A histidine sits near the end of the target chain, its ring able both to form hydrogen bonds and to rest against hydrocarbon side chains. The target is a Gfo/Idh/MocA family protein from Alteromonadales, possibly just one domain of it, and the binder is a 125-residue nanobody. Every structure and binding outcome here comes from computer prediction, not from measurement.

The target sequence is MTRINWGIVSTGRIAALFCQDLAFSANSHLYAVAARQQTDADVFAKQYGAEKAYQGYQALFDDPEVDIVYIATPHNFHFQQAYDALMAGKHVL

The starting nanobody is QVQLVESGGGSVQAGGSLRLSCAASGTTDRIKAWGWFRQAPGKEREGVAALDLIIGRTYYADSVKGRFTVSLDNAKNTVYLQMNSLKPEDTALYYCAAKERVRAFEDPFANYDYWGQGTQVTVSA

This is the structural model for those sequences.
């Protein structure tokens, strides 16, 4: 069965809700999370079982194992982050 | 480390149907897209049908739209190409292919990693 690797941008409440929903999908895998601070990413990754925890969003976008990105930041930042993910070849939700 | 084996090729009269199968073995959990390609003698290989598993979308060459259908039996790791209303122009060696990565906006027929040996389809007038 195919496994789709997700990268999550941000470690706030919206990100947490998405990760909880993701756990019910058989084909989806929480692969990576990114936050502005490494400690936030590390804590979130341990809590939800992500394999990678990045400080900074570009490192997540540049990881070739990431298939699709969920952007859970406020809407006023969403366009630039979506653009950067798409330019790195990632699908964006 | 994916192996692909096509089957179901053969000879058929125009207007007929065939169903091709492609069985995959190995690290099939890493496959993110499947493709069917064909190559007629003296021509370049062309994409026929593709299935993108990241966004759940199918793609078809204009020449086969409405006649061919790609599908996946995930439990069997087998992709199919149902070919209806066959024409002599469909005569070709048909290949199954798979890839482990799909970039956003990538041509659905580009950058395939694994290829089968092909199965011949011959359509007589």
């Amino acid at each position: 069965m195919t496994r789709i690797n997700w990268g999550i941008v941000s470690t706030g409440r919206i990100a947490a809700l998405f990760c909880q929903d993701l756990a019910f999908s058989a084909n989806s895998h929480l692969y990576a999370v990114a936050a502005r601070q490494q400690t936030d990413a590390d804590v979130f990754a341990k809590q939800y079982g992500a394999e990678k925890a990045y400080q900074g969003y570009q490192a997540l976008f540049d990881d070739p194992e990431v298939d699709i990105v969920y952007i859970a930041t406020p809407h006023n930042f969403h366009f630039q982050q979506a653009y950067d993910a798409l330019m790195a070849g990632k699908h964006v939700l | 480390q994916v192996q692909l084996v096509e089957s179901g090729g053969g000879s058929v009269q125009a207007g007929g149907s065939l169903r091709l199968s492609c069985a995959a073995s190995g690290t099939t959990d890493r496959i993110k897209a499947w493709g069917w390609f064909r190559q007629a003698p003296g021509k370049e290989r062309e994409g026929v049908a593709a299935l993108d598993l990241i966004i759940g979308r199918t793609y078809y060459a204009d020449s086969v739209k409405g006649r061919f259908t790609v599908s996946l039996d995930n439990a069997k790791n087998t992709v199919y190409l149902q070919m209806n209303s066959l024409k002599p122009e469909d005569t070709a060696l048909y290949y199954c292919a798979a890839k482990e990565r799909v970039r956003a906006f990538e041509d659905p027929f580009a950058n395939y990693d694994y290829w089968g040996q092909g199965t011949q389809v011959t359509v007589s007038a």

Numbering runs sequentially along each chain, without an antibody scheme. The histidine is the target's His91, and the site also includes its N-terminus, an acidic stretch from Pro64 to Asp67, and a helix ending at Ala88 with the loop beyond. Each candidate carries substitutions in the nanobody and is compared with the template, the best design so far.

What happens with Asp52→Thr and Ile55→Met, two CDR2 positions that only graze the target's His91? The candidate scores below the template, and no reliable pose emerges. Such faint contacts do not explain the loss, though either residue might help shape the loop.

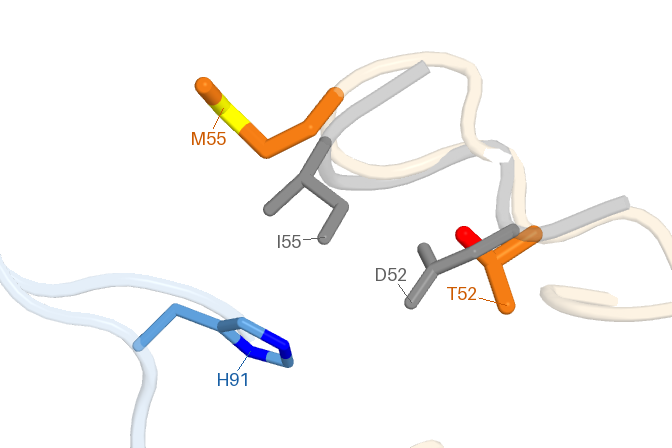
Asp52→Thr and Ile55→Met near the target's His91, with old side chains in gray, new ones in orange and target residues in blue. The close-ups each come from a single predicted structure, whose polar contacts are dashed; only those that persist from model to model count as bonds in the text.

How does Asp29→Phe fare alongside Arg101→Gln? In CDR1, Asp29 makes a backbone hydrogen bond with the target's Arg3, while Arg101 in CDR3 forms a salt bridge with Glu65 and both touches Pro64 and bonds to its backbone. The pair is predicted to be neutral, so the template stays. Both hydrogen bonds survive, Phe29 leans on Arg3, and the nanobody's Asn74 gains a bond to the Thr2 backbone. These additions may offset the lost salt bridge.

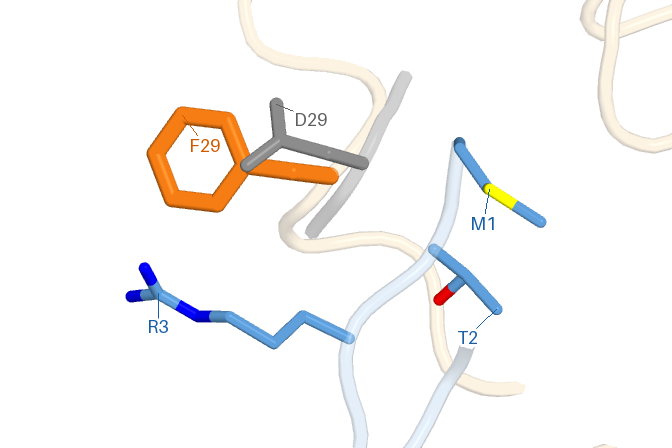
Asp29→Phe beside the target's Met1, Thr2 and Arg3.

What about Thr28→Tyr, where CDR1 brushes the target's Thr2, with Arg101→Glu, which reverses the charge facing Glu65? This candidate is predicted to bind far worse and cannot be placed with confidence. Repulsion between two glutamates is a plausible cause, although the bulky tyrosine may contribute.

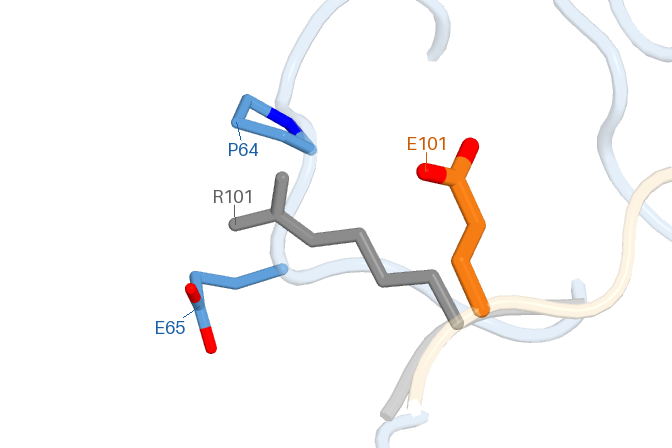
Arg101→Glu next to the target's Pro64 and Glu65.

Is there room in CDR3 for Val102→Leu and Ala104→Asp? Both original residues rest on the target's His91, and Ala104 also makes a backbone hydrogen bond with Gly89. The substitutions are predicted to be strongly deleterious, leaving the pose uncertain. Leucine may crowd the ring, and aspartate would bring a negative charge near backbone carbonyl oxygens.

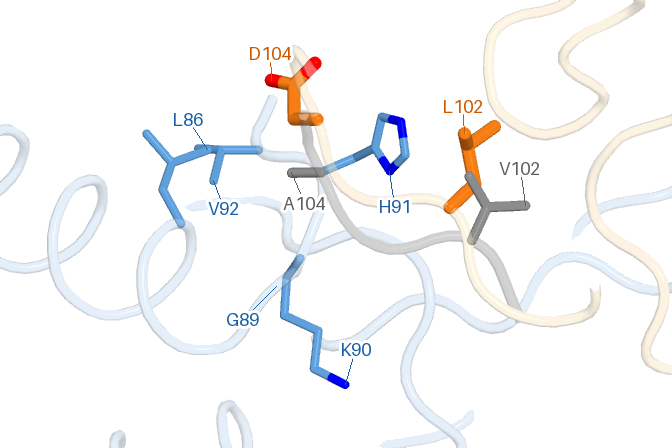
Ala104→Asp and Val102→Leu by the target's Gly89, Lys90 and His91.

What follows from Arg30→Gly and Val102→Ile? Arg30 gives CDR1 its own salt bridge to the target's Glu65, and Val102 lies against His91. The candidate scores far below the template, with no dependable binding geometry. Glycine cannot form that bridge and may loosen the loop, while isoleucine adds bulk beside the histidine.

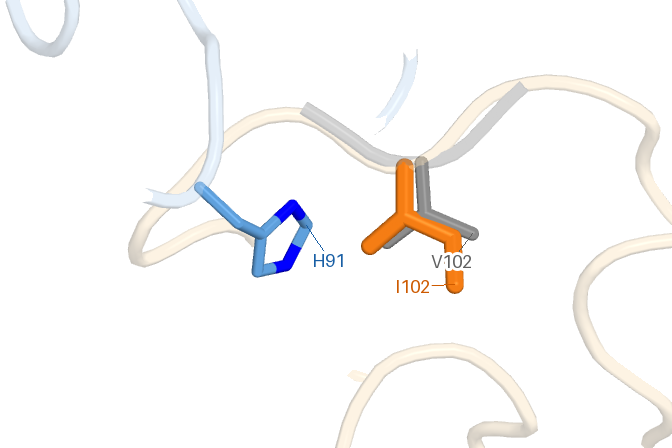
Val102→Ile beside the target's His91.

Suppose Val102→Ile, again at the target's His91, comes with Arg103→Ile? In CDR3, Arg103 hydrogen-bonds to the backbone of the target's Ala88 and lies over Gly89. Predicted binding is much worse, and no trustworthy complex forms. An isoleucine side chain cannot donate a hydrogen bond to the helix end. Position 102 may also resist enlargement, but it has never changed alone.

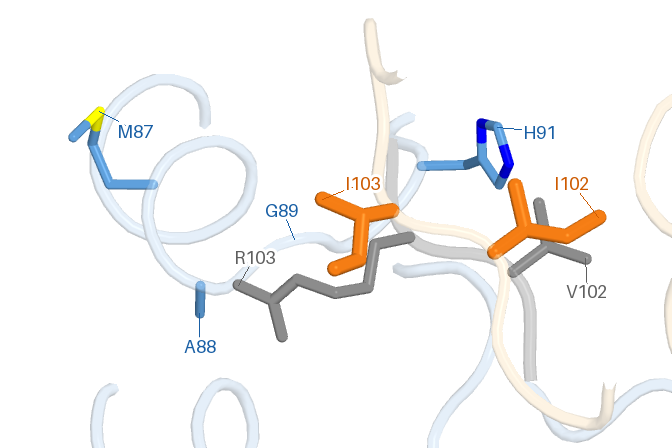
Arg103→Ile and Val102→Ile near the target's Ala88, Gly89 and His91.

How do Ala104→Leu and Phe105→Met compare, given that Ala104 meets the target's Gly89 and His91 and its CDR3 neighbor Phe105 rests on Leu86? Together they score far below the template, without a credible pose. With its backbone so close to the target, position 104 may lack space for leucine, though the methionine's share is unknown.

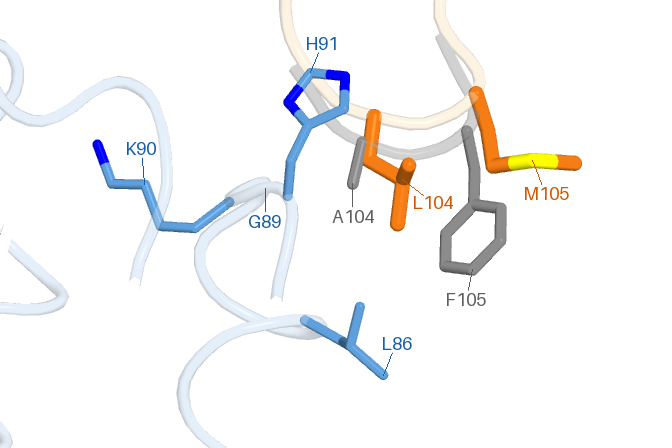
Ala104→Leu and Phe105→Met near the target's Leu86, Gly89 and His91.

What do two tyrosines do, Ile55→Tyr at the fringe of the target's His91 and Phe105→Tyr against Leu86? They are predicted to be highly deleterious, and the nanobody's placement becomes unclear. A ring at 55 could be too large, or a hydroxyl at 105 poorly accommodated, but no contacts are available to decide.

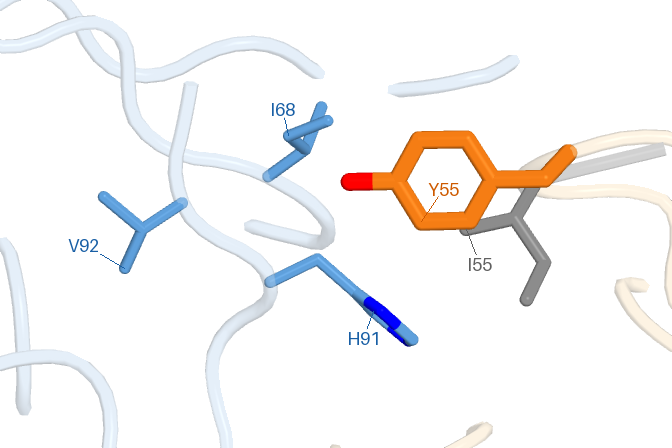
Ile55→Tyr near the target's Ile68, His91 and Val92.

What comes of Lys32→Gln with Ile54→Pro? Lys32 in CDR1 touches the target's Ile4 and forms a salt bridge with Asp67, while Ile54 in CDR2 covers Asp67 and His91. The candidate is predicted to bind far worse and finds no convincing orientation. Glutamine gives up the charge and proline constrains the backbone, so the hold on Asp67 probably suffers from both sides.

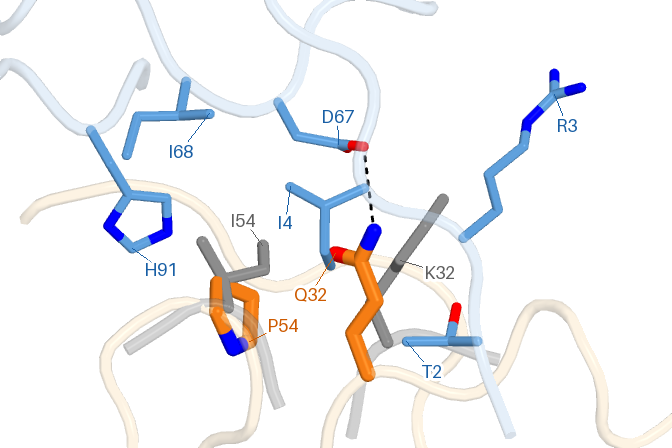
Lys32→Gln and Ile54→Pro around the target's Ile4, Asp67 and His91.

How about Leu53→Thr, where CDR2 presses on the target's Thr2, and Ala104→Ser, beside Gly89 and His91? This candidate scores above the template and replaces it. Ser104 keeps the Gly89 bond and adds hydrogen bonds to the backbones of Leu86 and Lys90, while Thr53 only skims Thr2 and Ile4. In CDR2, Asp52 now bonds to the target's His91, Ile55 settles against it and Ile54 reaches Ile68, although Lys32 leaves Ile4. Serine plausibly suits this spot by offering a hydrogen bond with little extra bulk, but the gain belongs to the pair.

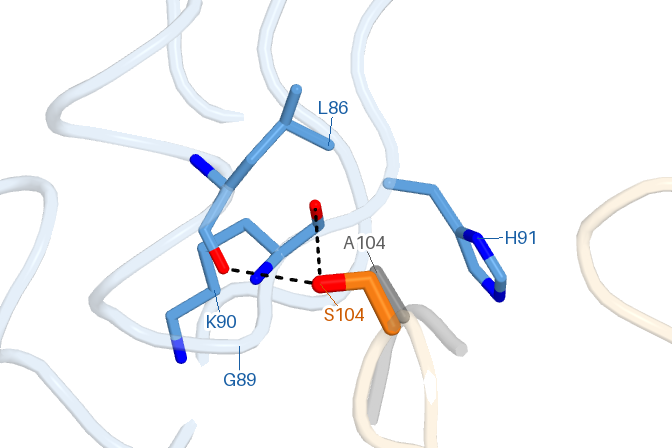
Ala104→Ser among the target's Leu86, Gly89, Lys90 and His91.

What is the effect of Thr53→Asn and Phe105→Asp, replacing a light touch on the target's Thr2 and Ile4 and an aromatic contact with Leu86? The pair is predicted to be beneficial and becomes the template. Asn53 lies against Thr2 and hydrogen-bonds to it, an amide being a natural partner for this polar residue. Asp105 merely grazes Gly89, and Ser104 trades its Leu86 bond for contact with His91. The phenylalanine thus appears dispensable, so its loss alone is an unlikely explanation for the earlier methionine and tyrosine results.

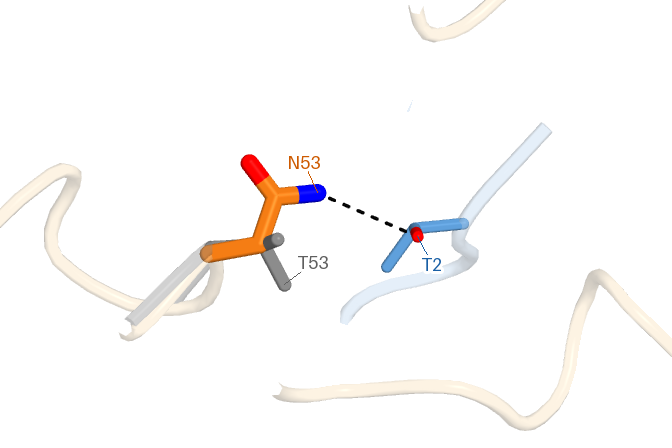
Thr53→Asn beside the target's Thr2.

Where do Ile55→Val and Arg101→Phe lead, when Ile55 rests on the target's His91 and Arg101 engages Pro64 and Glu65? The candidate scores about level with the template, which is retained. Val55 still meets His91, and the nanobody's Val102 returns to that ring, but Phe101 hardly reaches Pro64 or Glu65. The salt bridge from 101 again seems expendable, perhaps because Arg30 also serves Glu65.

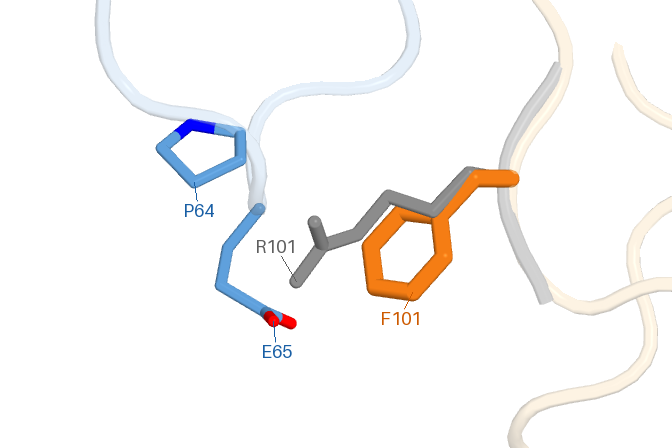
Arg101→Phe near the target's Pro64 and Glu65.

Are the basic residues of CDR1 interchangeable, as in Arg30→Lys and Lys32→Arg, which face the target's Glu65 and Asp67 respectively? The swap is predicted to bind worse. Arg32 keeps the Asp67 bridge and bonds to the Arg3 backbone, but Lys30 holds no steady contact. The nanobody's Asp29 and Asn77 also lose hydrogen bonds to the target's Arg3 and Met1, despite added packing by Ile54 and Val102. Arginine's longer reach and broader charged group may matter at 30.

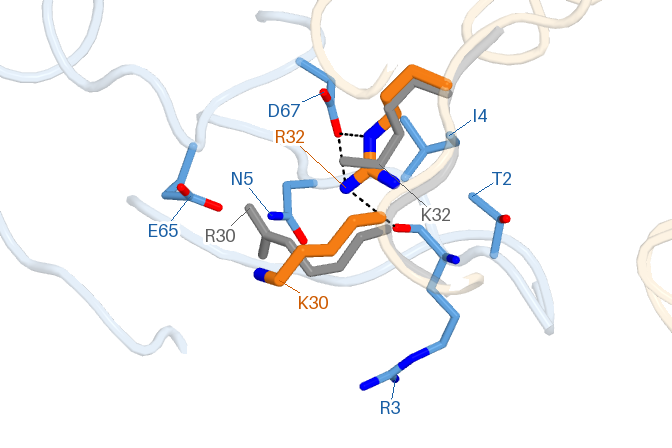
Lys32→Arg and Arg30→Lys near the target's Arg3, Glu65 and Asp67.

What if Arg30→Lys, at the bridge to the target's Glu65, is paired with Arg103→Thr, at the bond to Ala88? The result scores far below the template. Lys30 again finds no lasting partner, and Thr103 touches Gly89 without bonding to Ala88. Losing two polar anchors at once probably accounts for the drop.

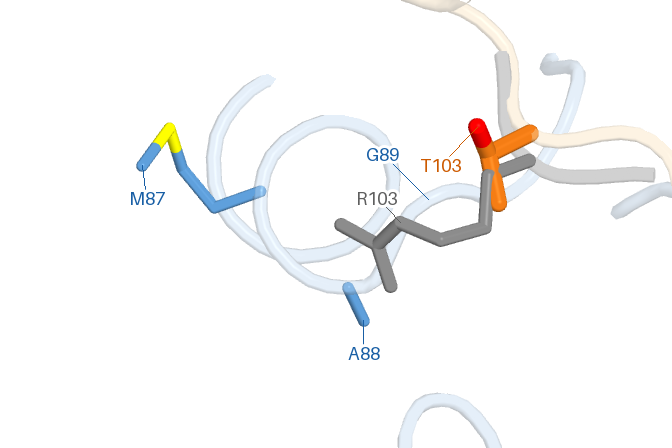
Arg103→Thr by the target's Met87, Ala88 and Gly89.

Take Ile55→Val, on the target's His91, with Arg103→Lys, at Ala88 and Gly89: how does that compare? The combination is predicted to be deleterious. Val55 keeps its contact and Val102 joins it on His91, but Lys103 only brushes Gly89 and His91, without the Ala88 bond. Since Val55 appeared in a neutral candidate, suspicion falls on lysine, suggesting that charge alone is insufficient at 103.

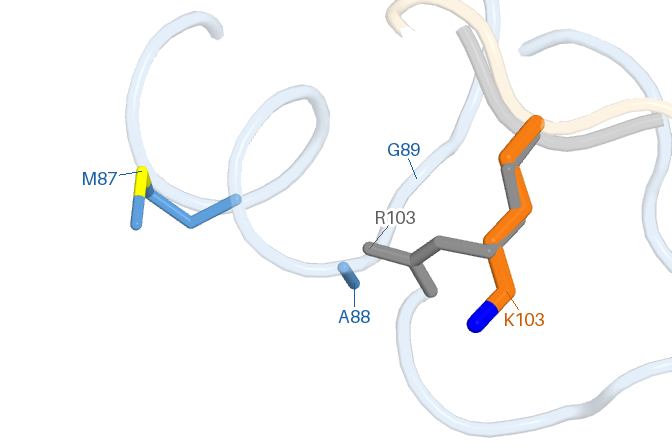
Arg103→Lys by the target's Met87, Ala88 and Gly89.

What about Trp34→Val, at a CDR1 position with no steady target contact, and Asp52→Asn, at a hydrogen bond to the target's His91? This candidate is predicted to bind better, and both substitutions are carried forward. Asn52 preserves the bond without the charge. Val34 only grazes the target's Met1, but Ile31 and the framework's Leu72 now close against that methionine, and Asn74 bonds to its backbone. Removing the large tryptophan may let Met1 settle in, though the two effects are not separated.

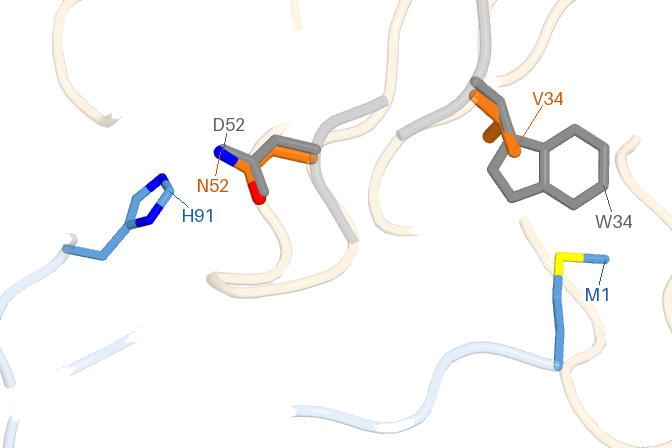
Asp52→Asn and Trp34→Val with the target's His91 and Met1.

How do Thr28→Ser and Arg101→Tyr fare, when Thr28 skims the target's Met1 and Thr2 and Arg101 meets Pro64 and Glu65? They score far below the template. Ser28 has no stable contact, and Tyr101 only brushes Pro64, Ala88 and Lys90. Hydrogen bonds from Lys32 to the target's Arg3 and from Arg103 to Ala88 vanish too. Given the neutral glutamine and phenylalanine candidates, these wider disturbances may matter more than the missing salt bridge.

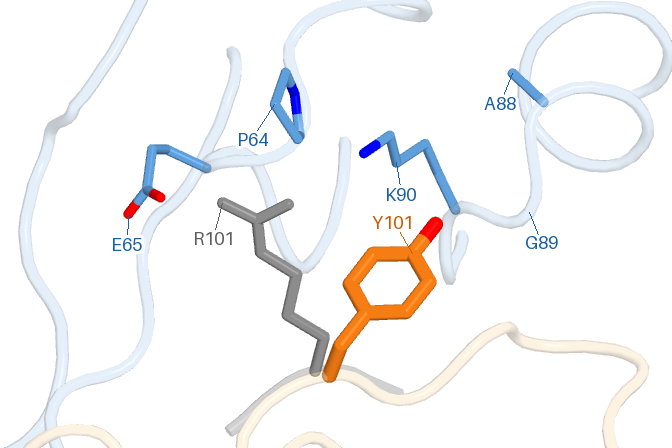
Arg101→Tyr amid the target's Pro64, Glu65, Ala88 and Lys90.

What happens with Ile31→Leu and Val34→Ile in CDR1? Ile31 lies against the target's Met1 and bonds through its backbone to Thr2, while Val34 lightly touches Met1. The candidate scores below the template. Ile34 gains contact with Met1, but Leu31 loses it, keeping only the Thr2 bond. The nanobody's Lys32 also gives up its Arg3 bond as it meets Thr2. The fit around the methionine seems to depend on shape as well as hydrophobicity.

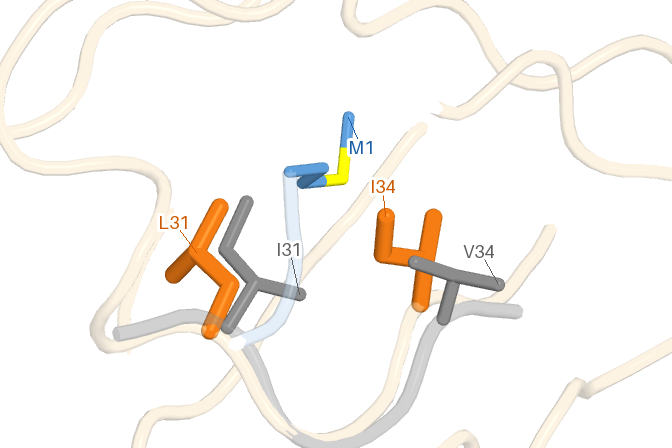
Ile31→Leu and Val34→Ile around the target's Met1.

The best design overall carries Trp34→Val, Asp52→Asn, Leu53→Asn, Ala104→Ser and Phe105→Asp. It scores far above the starting nanobody, and its interface is predicted with confidence.

Its sequence is QVQLVESGGGSVQAGGSLRLSCAASGTTDRIKAVGWFRQAPGKEREGVAALNNIIGRTYYADSVKGRFTVSLDNAKNTVYLQMNSLKPEDTALYYCAAKERVRSDEDPFANYDYWGQGTQVTVSA

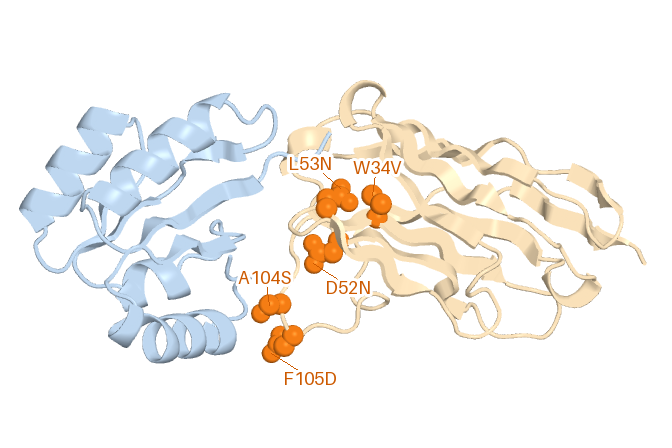
The whole final complex, with the target in pale blue, the nanobody in pale orange and side chains that differ from the start as orange spheres.

For this target, the predictions favor surrounding His91 with modest hydrophobic side chains, the nanobody's Ile54, Ile55 and Val102, plus a hydrogen-bonding partner such as Asn52. A small hydroxyl-bearing residue at 104 suits the backbone of the target's Gly89 and Lys90, and arginine at 103 reaches that of Ala88. The acidic stretch calls for Arg30 opposite the target's Glu65 and Lys32 opposite Asp67, while position 101 tolerates some uncharged replacements. At the target's N-terminus, the favored arrangement packs Ile31 and Leu72 against Met1 with valine nearby at 34, offers Asn53 to Thr2, and secures the backbone through Asp29, Asn74 and Asn77.

Because substitutions came in pairs, the cautions are tentative. The predictions argue against enlarging 55 or 102, putting leucine or aspartate at 104, proline at 54, or glutamate or tyrosine at 101, and replacing Arg30 or Arg103, even with lysine.